Biochemist: The target is an IraD/Gp25-like domain-containing protein from Gammaproteobacteria.

Target sequence: MKYAIRLDGEGRCQTLKEDVLQSLKVLLHTPKGTRIYDPEYGCDAMSYVDRPQWEMSKLMVDITRQVKKYEPRIEMSQIFVVASEMALGQFSIRATFTLLETGEQFREISLL

Starting minibinder: GEEEEEALYLASQMDPAALEEGLRFLEERAAGDDDDDDDDDDRYTREEVALMRSNYRQNARFFRELLRRRRRRRRQ

Here is the predicted structure of the unmutated complex.
Amino acid sequence: MKYAIRLDGEGRCQTLKEDVLQSLKVLLHTPKGTRIYDPEYGCDAMSYVDRPQWEMSKLMVDITRQVKKYEPRIEMSQIFVVASEMALGQFSIRATFTLLETGEQFREISLL
Amino acid sequence: GEEEEEALYLASQMDPAALEEGLRFLEERAAGDDDDDDDDDDRYTREEVALMRSNYRQNARFFRELLRRRRRRRRQ
């Protein structure tokens, strides 16, 4: 079973978890409309950069929708968004993922 | 946990007036006052709206705790 080539250029992903996490990062960092043959692929998370933390519930739902569509190897749950201050321009998404093939659960802190 | 501590630290950089405004927004959305007039009804399913409301409730609890901690610090 072969996994994707690592984004850092250091060979291929070695585990299902690593491959899935990289797939999610690519999905969430790609603006919609970037793939000509699948313009729905991606996420418009950058449109939320300047929004207050209390508006992040819509981003959470948008991410859940895109992950369901484009990363079928996992189920995403228990999303917690930590908004940054406007001066820092950052936020973190913490979520629990279940690998459907193995049942393993894990948390990721910084998808974006 | 470490995750909660990091979230509290990052949120502690927020202006207290912004936290109060955010709490009012979160409580209003959690109570469902917007369901009758929500501009986004066409975009989201009922399940997705329920997820939003659950998240609004969770964030409201979080903002309440932040404000409670800042009021204790002012008493020092």
């Amino acid at each position: 079973m072969k996994y994707a080539i690592r984004l850092d250029g250091e060979g291929r992903c070695q585990t299902l978890k690593e491959d899935v996490l990289q797939s999610l990062k690519v999905l969430l960092h790609t603006p919609k409309g970037t793939r000509i043959y699948d313009p729905e692929y991606g996420c418009d998370a950058m449109s939320y950069v300047d929004r207050p933390q209390w508006e992040m519930s819509k981003l959470m739902v948008d991410i859940t929708r895109q992950v369901k569509k484009y990363e079928p190897r996992i189920e995403m749950s228990q999303i917690f968004v930590v908004a940054s201050e406007m001066a820092l321009g950052q936020f973190s998404i913490r979520a629990t993922f279940t690998l459907l093939e193995t049942g393993e659960q894990f948390r990721e802190i910084s998808l974006l | 946990g470490e995750e909660e501590e990091e979230a509290l630290y990052l949120a502690s950089q927020m202006d207290p007036a912004a936290l109060e405004e955010g709490l009012r927004f979160l409580e209003e959305r959690a109570a469902g006052d917007d369901d009758d007039d929500d501009d986004d009804d066409d975009r989201y399913t009922r399940e997705e709206v329920a997820l939003m409301r659950s998240n609004y409730r969770q964030n409201a609890r979080f903002f309440r705790e932040l404000l409670r901690r800042r009021r204790r610090r002012r008493r020092q």

Structural biologist: All structures and outcomes here are computed by a structural model, so they are plausible but unverified.

Biochemist: What happens with Glu3→Ala and Glu48→Leu in the binder?

Structural biologist: Glu3, in helix 1, rests against target Arg94. Glu48, in helix 3, touches target Val61 and forms a salt bridge with target Arg65. The pair is predicted to weaken binding. No reliable pose emerges, so losing that bridge is only a possible cause.

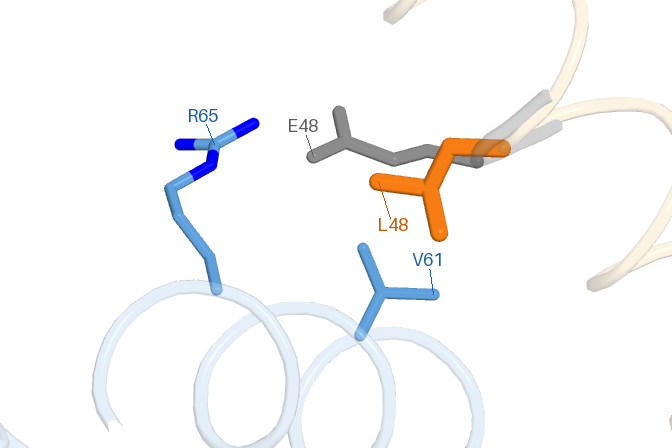
Glu48→Leu overlaid on the earlier pose near Val61 and Arg65, with the old side chain gray, the new one orange and target residues blue. These views use one predicted model apiece and draw its polar contacts as dashes; the description keeps to bonds found in a majority of the models.

Biochemist: And Glu3→Asp with Tyr56→Gln?

Structural biologist: Glu3 starts against target Arg94, and Tyr56, in helix 3, against target Ser57. Affinity is expected to stay about level. Asp3 pairs with the target's Arg94 and Arg107, and Gln56 keeps the serine contact, but the new salt bridges bring no evident net gain. The starting design remains the running best.

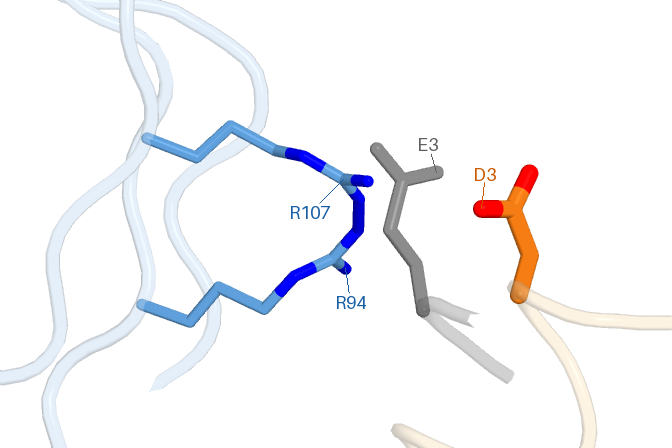
Glu3→Asp with target Arg94 and Arg107, the old binder overlaid on the new pose.

Biochemist: How about Glu21→Asp and Gly22→Tyr in helix 2?

Structural biologist: Glu21 lies against target Trp54, which Gly22 only grazes. These substitutions are expected to reduce affinity. The binder's placement becomes uncertain; perhaps a tyrosine ring cannot fit where glycine leaves little room.

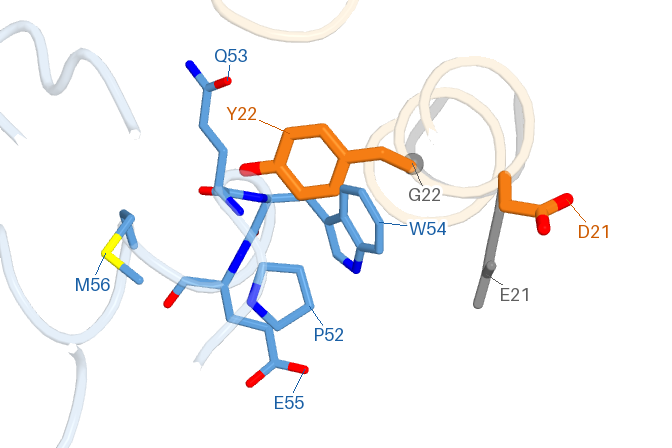
Glu21→Asp and Gly22→Tyr overlaid on the earlier pose around target Trp54.

Biochemist: What does Asp41→Leu do?

Structural biologist: This loop aspartate has no lasting contact with the target. Replacing it is predicted to strengthen binding, and the design becomes the running best. Leu41 makes no steady contact either, though binder Ala18 now meets target Trp54. Removing one charge from a very acidic loop might change how it settles, but the contacts offer no direct explanation.

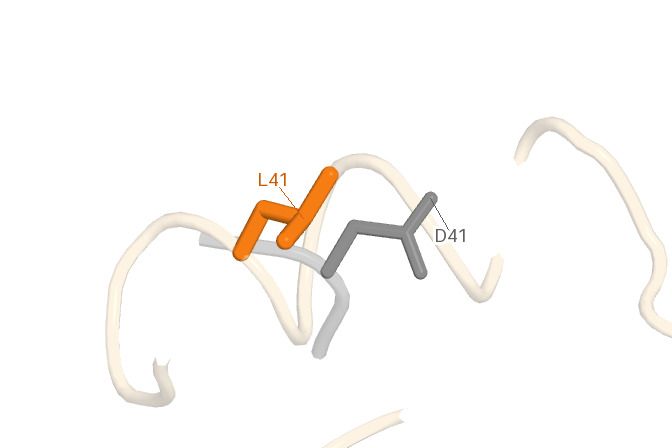
Asp41→Leu, with no target residue near enough to draw.

Biochemist: What about Glu6→Arg and Leu10→Thr in helix 1?

Structural biologist: Glu6 forms a salt bridge with target Arg94, and Leu10 sits against target Val82. The model predicts weaker binding, with no dependable pose. Arginine could repel the target's arginine, and threonine offers less nonpolar surface, so either may contribute.

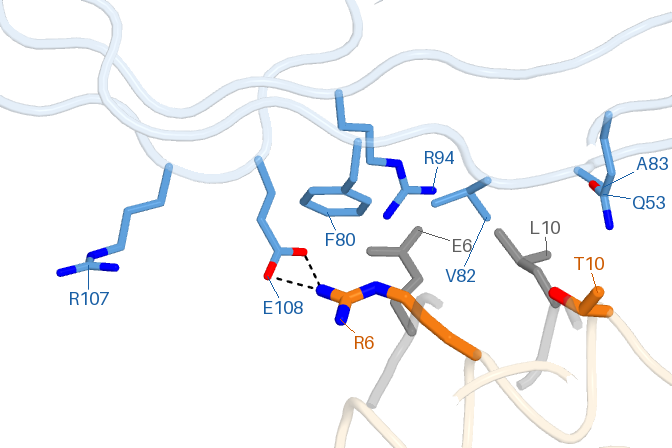
Glu6→Arg and Leu10→Thr near target Phe80, Val82, Arg94 and Arg107.

Biochemist: And Arg29→His with Phe63→Met?

Structural biologist: Arg29, in helix 2, is near the like-charged target Lys58, while Phe63, in helix 3, contacts target Trp54. Affinity is expected to fall. The pose is unresolved, but losing an aromatic ring beside the tryptophan could outweigh any relief from repulsion.

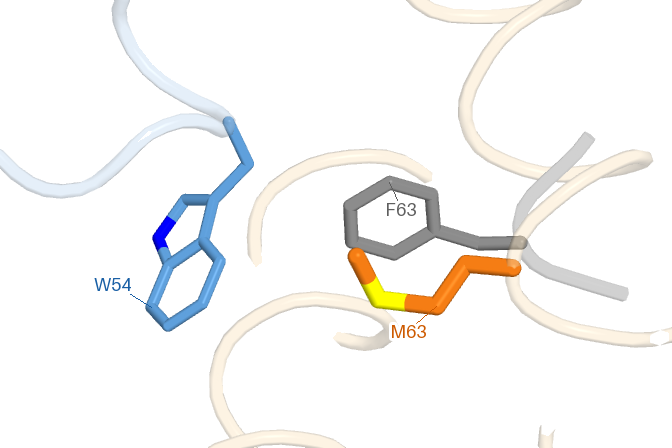
Phe63→Met beside target Trp54.

Biochemist: How do Asp15→Ser and Phe25→Tyr fare?

Structural biologist: Asp15 is a loop residue without a steady partner; Phe25, in helix 2, lies against the target's Trp54 and Glu55. Together they are predicted to weaken binding. Burying a new hydroxyl might be costly, though without a trustworthy pose that is speculation.

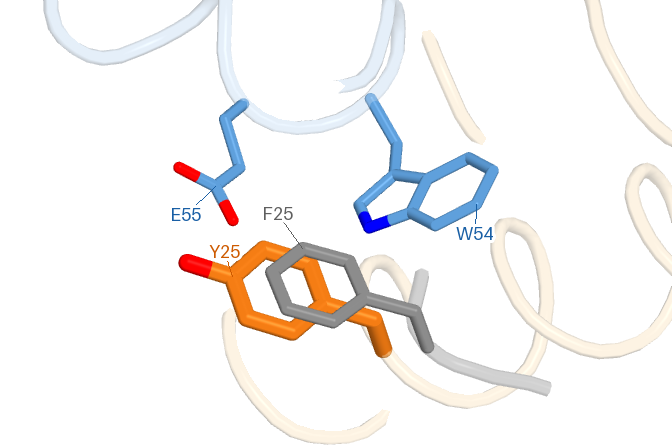
Phe25→Tyr beside target Trp54 and Glu55.

Biochemist: What comes of Ala18→Thr and Met52→Leu?

Structural biologist: Ala18, in helix 2, touches target Trp54, and Met52, in helix 3, touches the target's Lys58 and Val61. This design is expected to enhance affinity greatly and takes over as the running best. Thr18 stays on the tryptophan, while Leu52 keeps both partners and adds target Ser57. Binder Asp38 also gains a salt bridge to target Lys58. Branched side chains may fit this helical surface more snugly, although the credit cannot be divided.

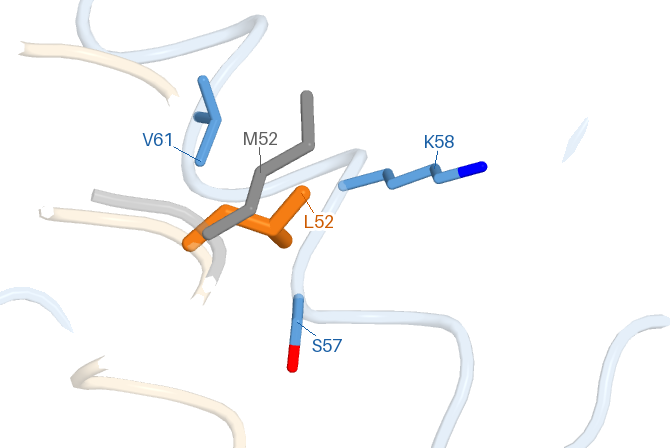
Met52→Leu with target Ser57, Lys58 and Val61.

Biochemist: And Glu47→Ile with Leu51→Gln, in helix 3?

Structural biologist: Glu47 pairs with target Lys68, and Leu51 covers the target's Met60, Val61 and Thr64. Binding is predicted to weaken sharply. Ile47 has no steady partner, Gln51 retains only the valine, and binder Asn55 loses its hydrogen bond to target Ser57. The likely problem is mismatched chemistry: a nonpolar group replaces a lysine's partner, and a polar one faces a greasy patch.

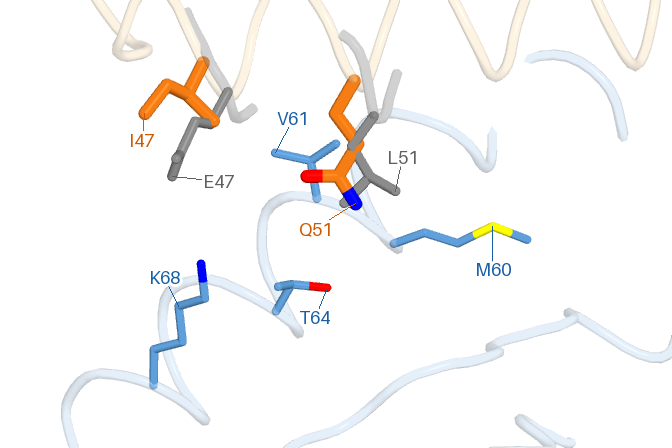
Glu47→Ile and Leu51→Gln with target Met60, Val61, Thr64 and Lys68.

Biochemist: What about Glu3→Leu and Ala7→Phe in helix 1?

Structural biologist: Glu3 now touches target Arg94 and pairs with target Arg107; Ala7 has no regular contact. The combination is expected to enhance affinity, making it the running best. Leu3 finds no steady partner, but Phe7 reaches the target's Gln53 and Phe80. Its ring plausibly covers surface that alanine cannot reach, though the two substitutions are not separated.

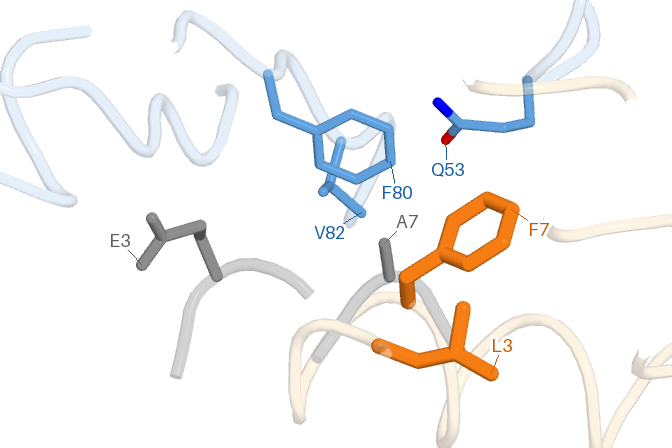
Glu3→Leu and Ala7→Phe with target Gln53, Phe80 and Val82, the old binder overlaid on the new pose.

Biochemist: What if two acids become amides, Glu4→Gln and Glu48→Gln?

Structural biologist: Glu4, in helix 1, leans on target Phe80, and Glu48 has its Val61 contact and Arg65 bridge on the target. A large drop in affinity is expected. Gln4 loses its contact, while Gln48 touches both partners but cannot form the salt bridge. Binder Arg43 also loses its bonds to the target's Asp62 and Arg65. Together with the Leu48 design, this suggests the charge matters, although both carry a second substitution.

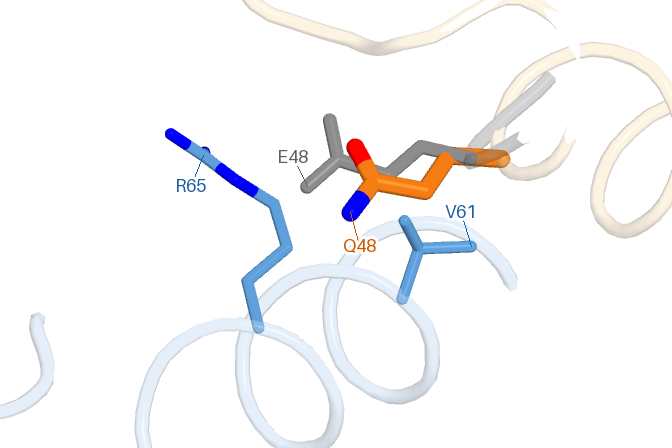
Glu48→Gln with target Val61 and Arg65.

Biochemist: And Asn55→Ile alone?

Structural biologist: Asn55, in helix 3, hydrogen-bonds to target Ser57 and rests against it and target Met60. The substitution is predicted to weaken binding. Isoleucine still touches both but cannot make the hydrogen bond, and binder Leu51 slips off the methionine. The small amide probably helps position this helix.

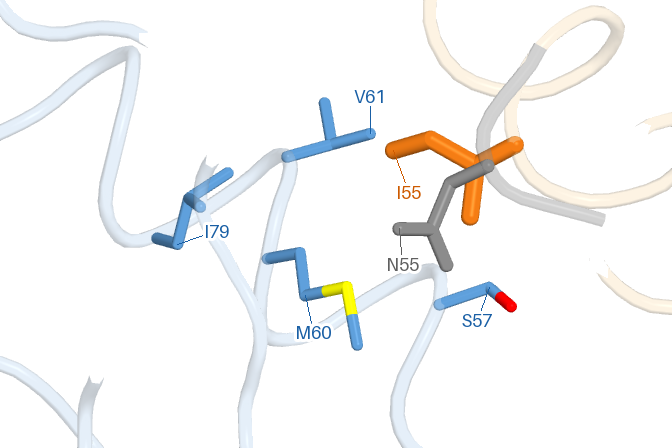
Asn55→Ile with target Ser57, Met60, Val61 and Ile79.

Biochemist: How about Tyr44→His with Asn55→His?

Structural biologist: Tyr44, in the loop, lies across the target's Val61 and Arg65 and hydrogen-bonds to its Asp62. Asn55 has the contacts just described. Here the prediction is much weaker binding. His44 keeps the hydrogen bond but trades the other contacts for target Lys58, and His55 touches only target Met60. Histidine seems to reproduce neither tyrosine's broad coverage nor asparagine's bonding geometry.

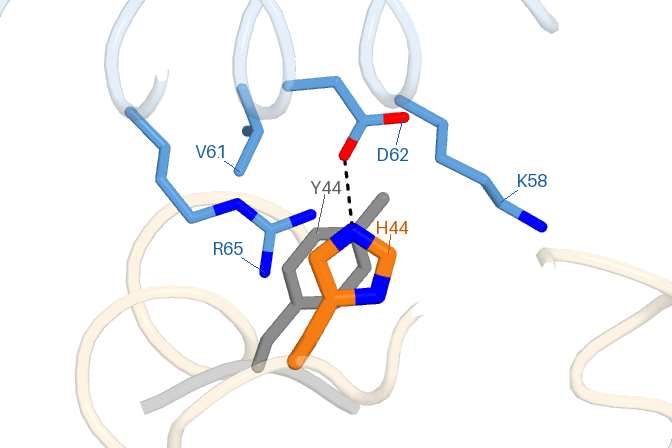
Tyr44→His with target Lys58, Val61, Asp62 and Arg65.

Biochemist: What does Leu26→Asp do in helix 2?

Structural biologist: Leu26 sits against target Trp54. This change is expected to reduce affinity. Aspartate hardly reaches the ring, and a short, charged side chain is probably a poor cover for it.

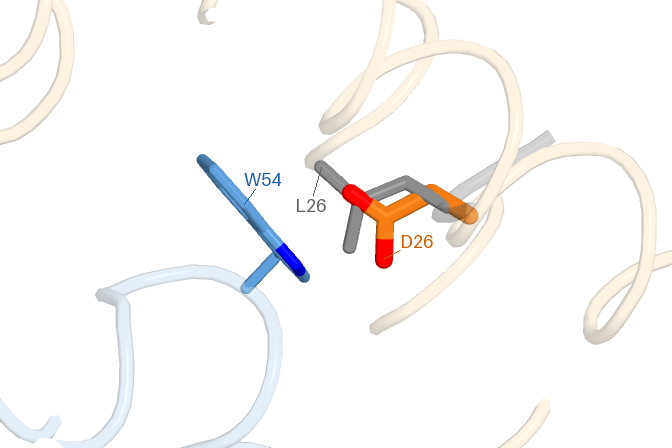
Leu26→Asp beside target Trp54.

Biochemist: And Glu6→Asp?

Structural biologist: In the running best, Glu6 only brushes target Arg94. Predicted binding is essentially unchanged, so the glutamate stays. Asp6 touches target Phe80 and forms salt bridges with the target's Arg94 and Arg107. As with Asp3, these add little, perhaps because water competes for exposed charges.

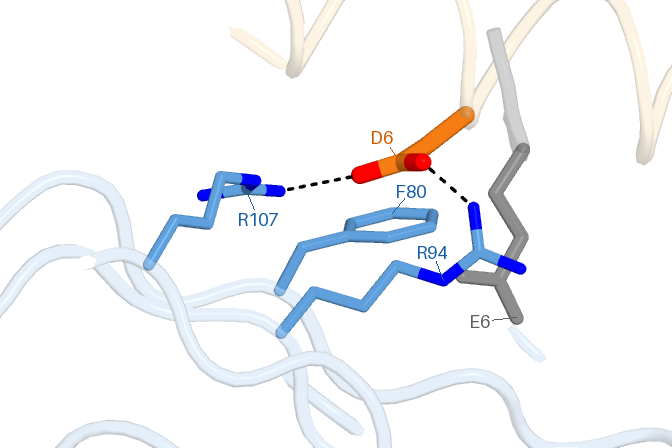
Glu6→Asp with target Phe80, Arg94 and Arg107, the old binder overlaid on the new pose.

Biochemist: What happens with Ala11→Leu and Leu26→Tyr?

Structural biologist: Ala11, in helix 1, has no steady contact, and Leu26 is on target Trp54. The pair is predicted to strengthen binding and is carried forward as the running best. Leu11 reaches target Gln53, and Tyr26 stays against the tryptophan. Binder Leu3 now meets the target's Arg94, Ala95 and Arg107, while binder Phe63 leaves the tryptophan. Either larger side chain could be improving the fit.

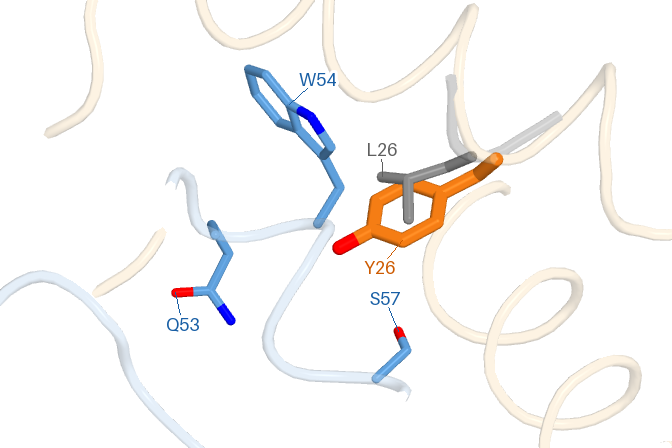
Leu26→Tyr with target Gln53, Trp54 and Ser57.

Biochemist: And Glu21→Arg with Asn59→Glu?

Structural biologist: Glu21 contacts target Trp54, and Asn59, in helix 3, skims target Ser57. Little change in affinity is expected, and neither is kept. Both new residues make the same contacts as before. Position 21 may need a long side chain more than a particular charge.

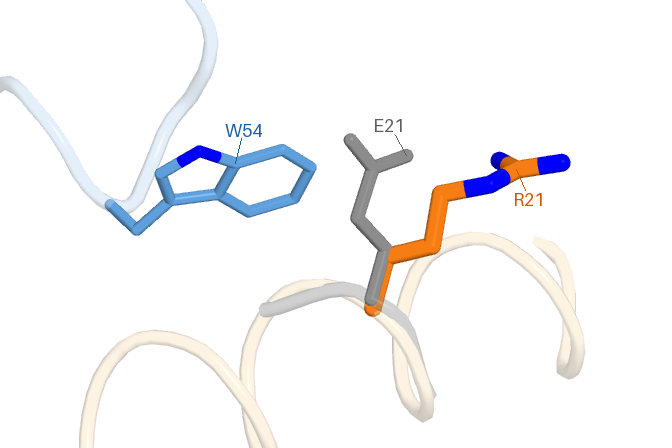
Glu21→Arg beside target Trp54.

Biochemist: What about Gln58→Arg in helix 3?

Structural biologist: Gln58 scarcely meets target Phe80. Binding is predicted to stay much the same, so the running best stands. The arginine lies against that ring and hydrogen-bonds to the backbone of target Ile79, but the cost of ordering a flexible side chain may offset these gains.

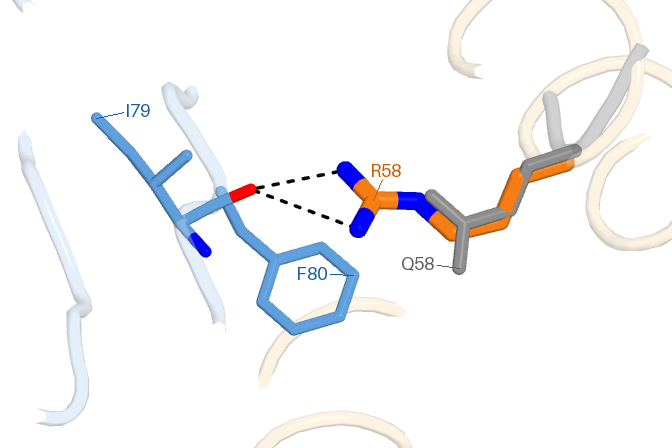
Gln58→Arg with target Ile79 and Phe80.

Biochemist: And Met14→Trp with Asn59→Glu?

Structural biologist: Met14, in a loop, rests on target Gln53, and Asn59 just brushes target Ser57. The design is expected to reduce affinity substantially. Both contacts persist, so they do not explain the loss. Since Glu59 appears tolerated alongside Arg21, the bulky tryptophan is the likelier cause.

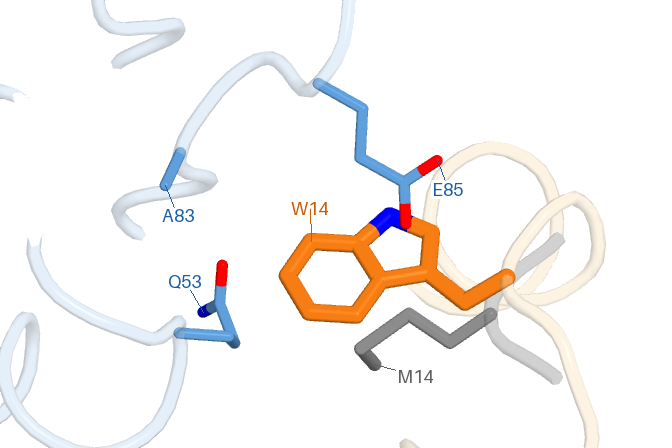
Met14→Trp with target Gln53, Ala83 and Glu85.

Biochemist: Which design is best overall?

Structural biologist: The one carrying Glu3→Leu, Ala7→Phe, Ala11→Leu, Ala18→Thr, Leu26→Tyr, Asp41→Leu and Met52→Leu. It is predicted to bind far more strongly than the starting design, with a confidently modelled interface.

Its sequence: GELEEEFLYLLSQMDPATLEEGLRFYEERAAGDDDDDDDDLDRYTREEVALLRSNYRQNARFFRELLRRRRRRRRQ

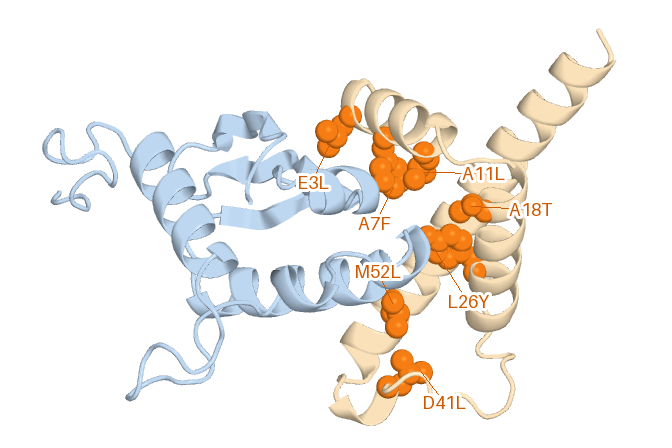
The final complex, with the target pale blue, the binder pale orange and side chains that differ from the start as orange spheres.

Biochemist: So what does this target want from a binder?

Structural biologist: The predictions favor nonpolar coverage with a few well-placed polar anchors. On the target's helical face, binder Leu51 and Leu52 cover the area around Val61. Around them, binder Asn55 hydrogen-bonds to target Ser57, binder Arg43 and Tyr44 engage target Asp62, and binder Glu47 and Glu48 pair with the target's Lys68 and Arg65.

Target Trp54 is best surrounded by binder Thr18, Phe25, Tyr26 and a long side chain at 21. Helix 1 favors sizeable hydrophobic residues: Leu3, Phe7 and Leu10 cover the target's Phe80, Val82 and Arg94, and Leu11 meets its Gln53.

The predictions argue against putting aspartate at binder position 26 or giving up the hydrogen bond at 55. With less certainty, because the substitutions come in pairs, they disfavor neutralizing 47 or 48, a polar residue at 51, histidine at 44, arginine at 6 and bulky rings at 14 or 22. Extra salt bridges to the target's Arg94 and Arg107 bring little predicted gain.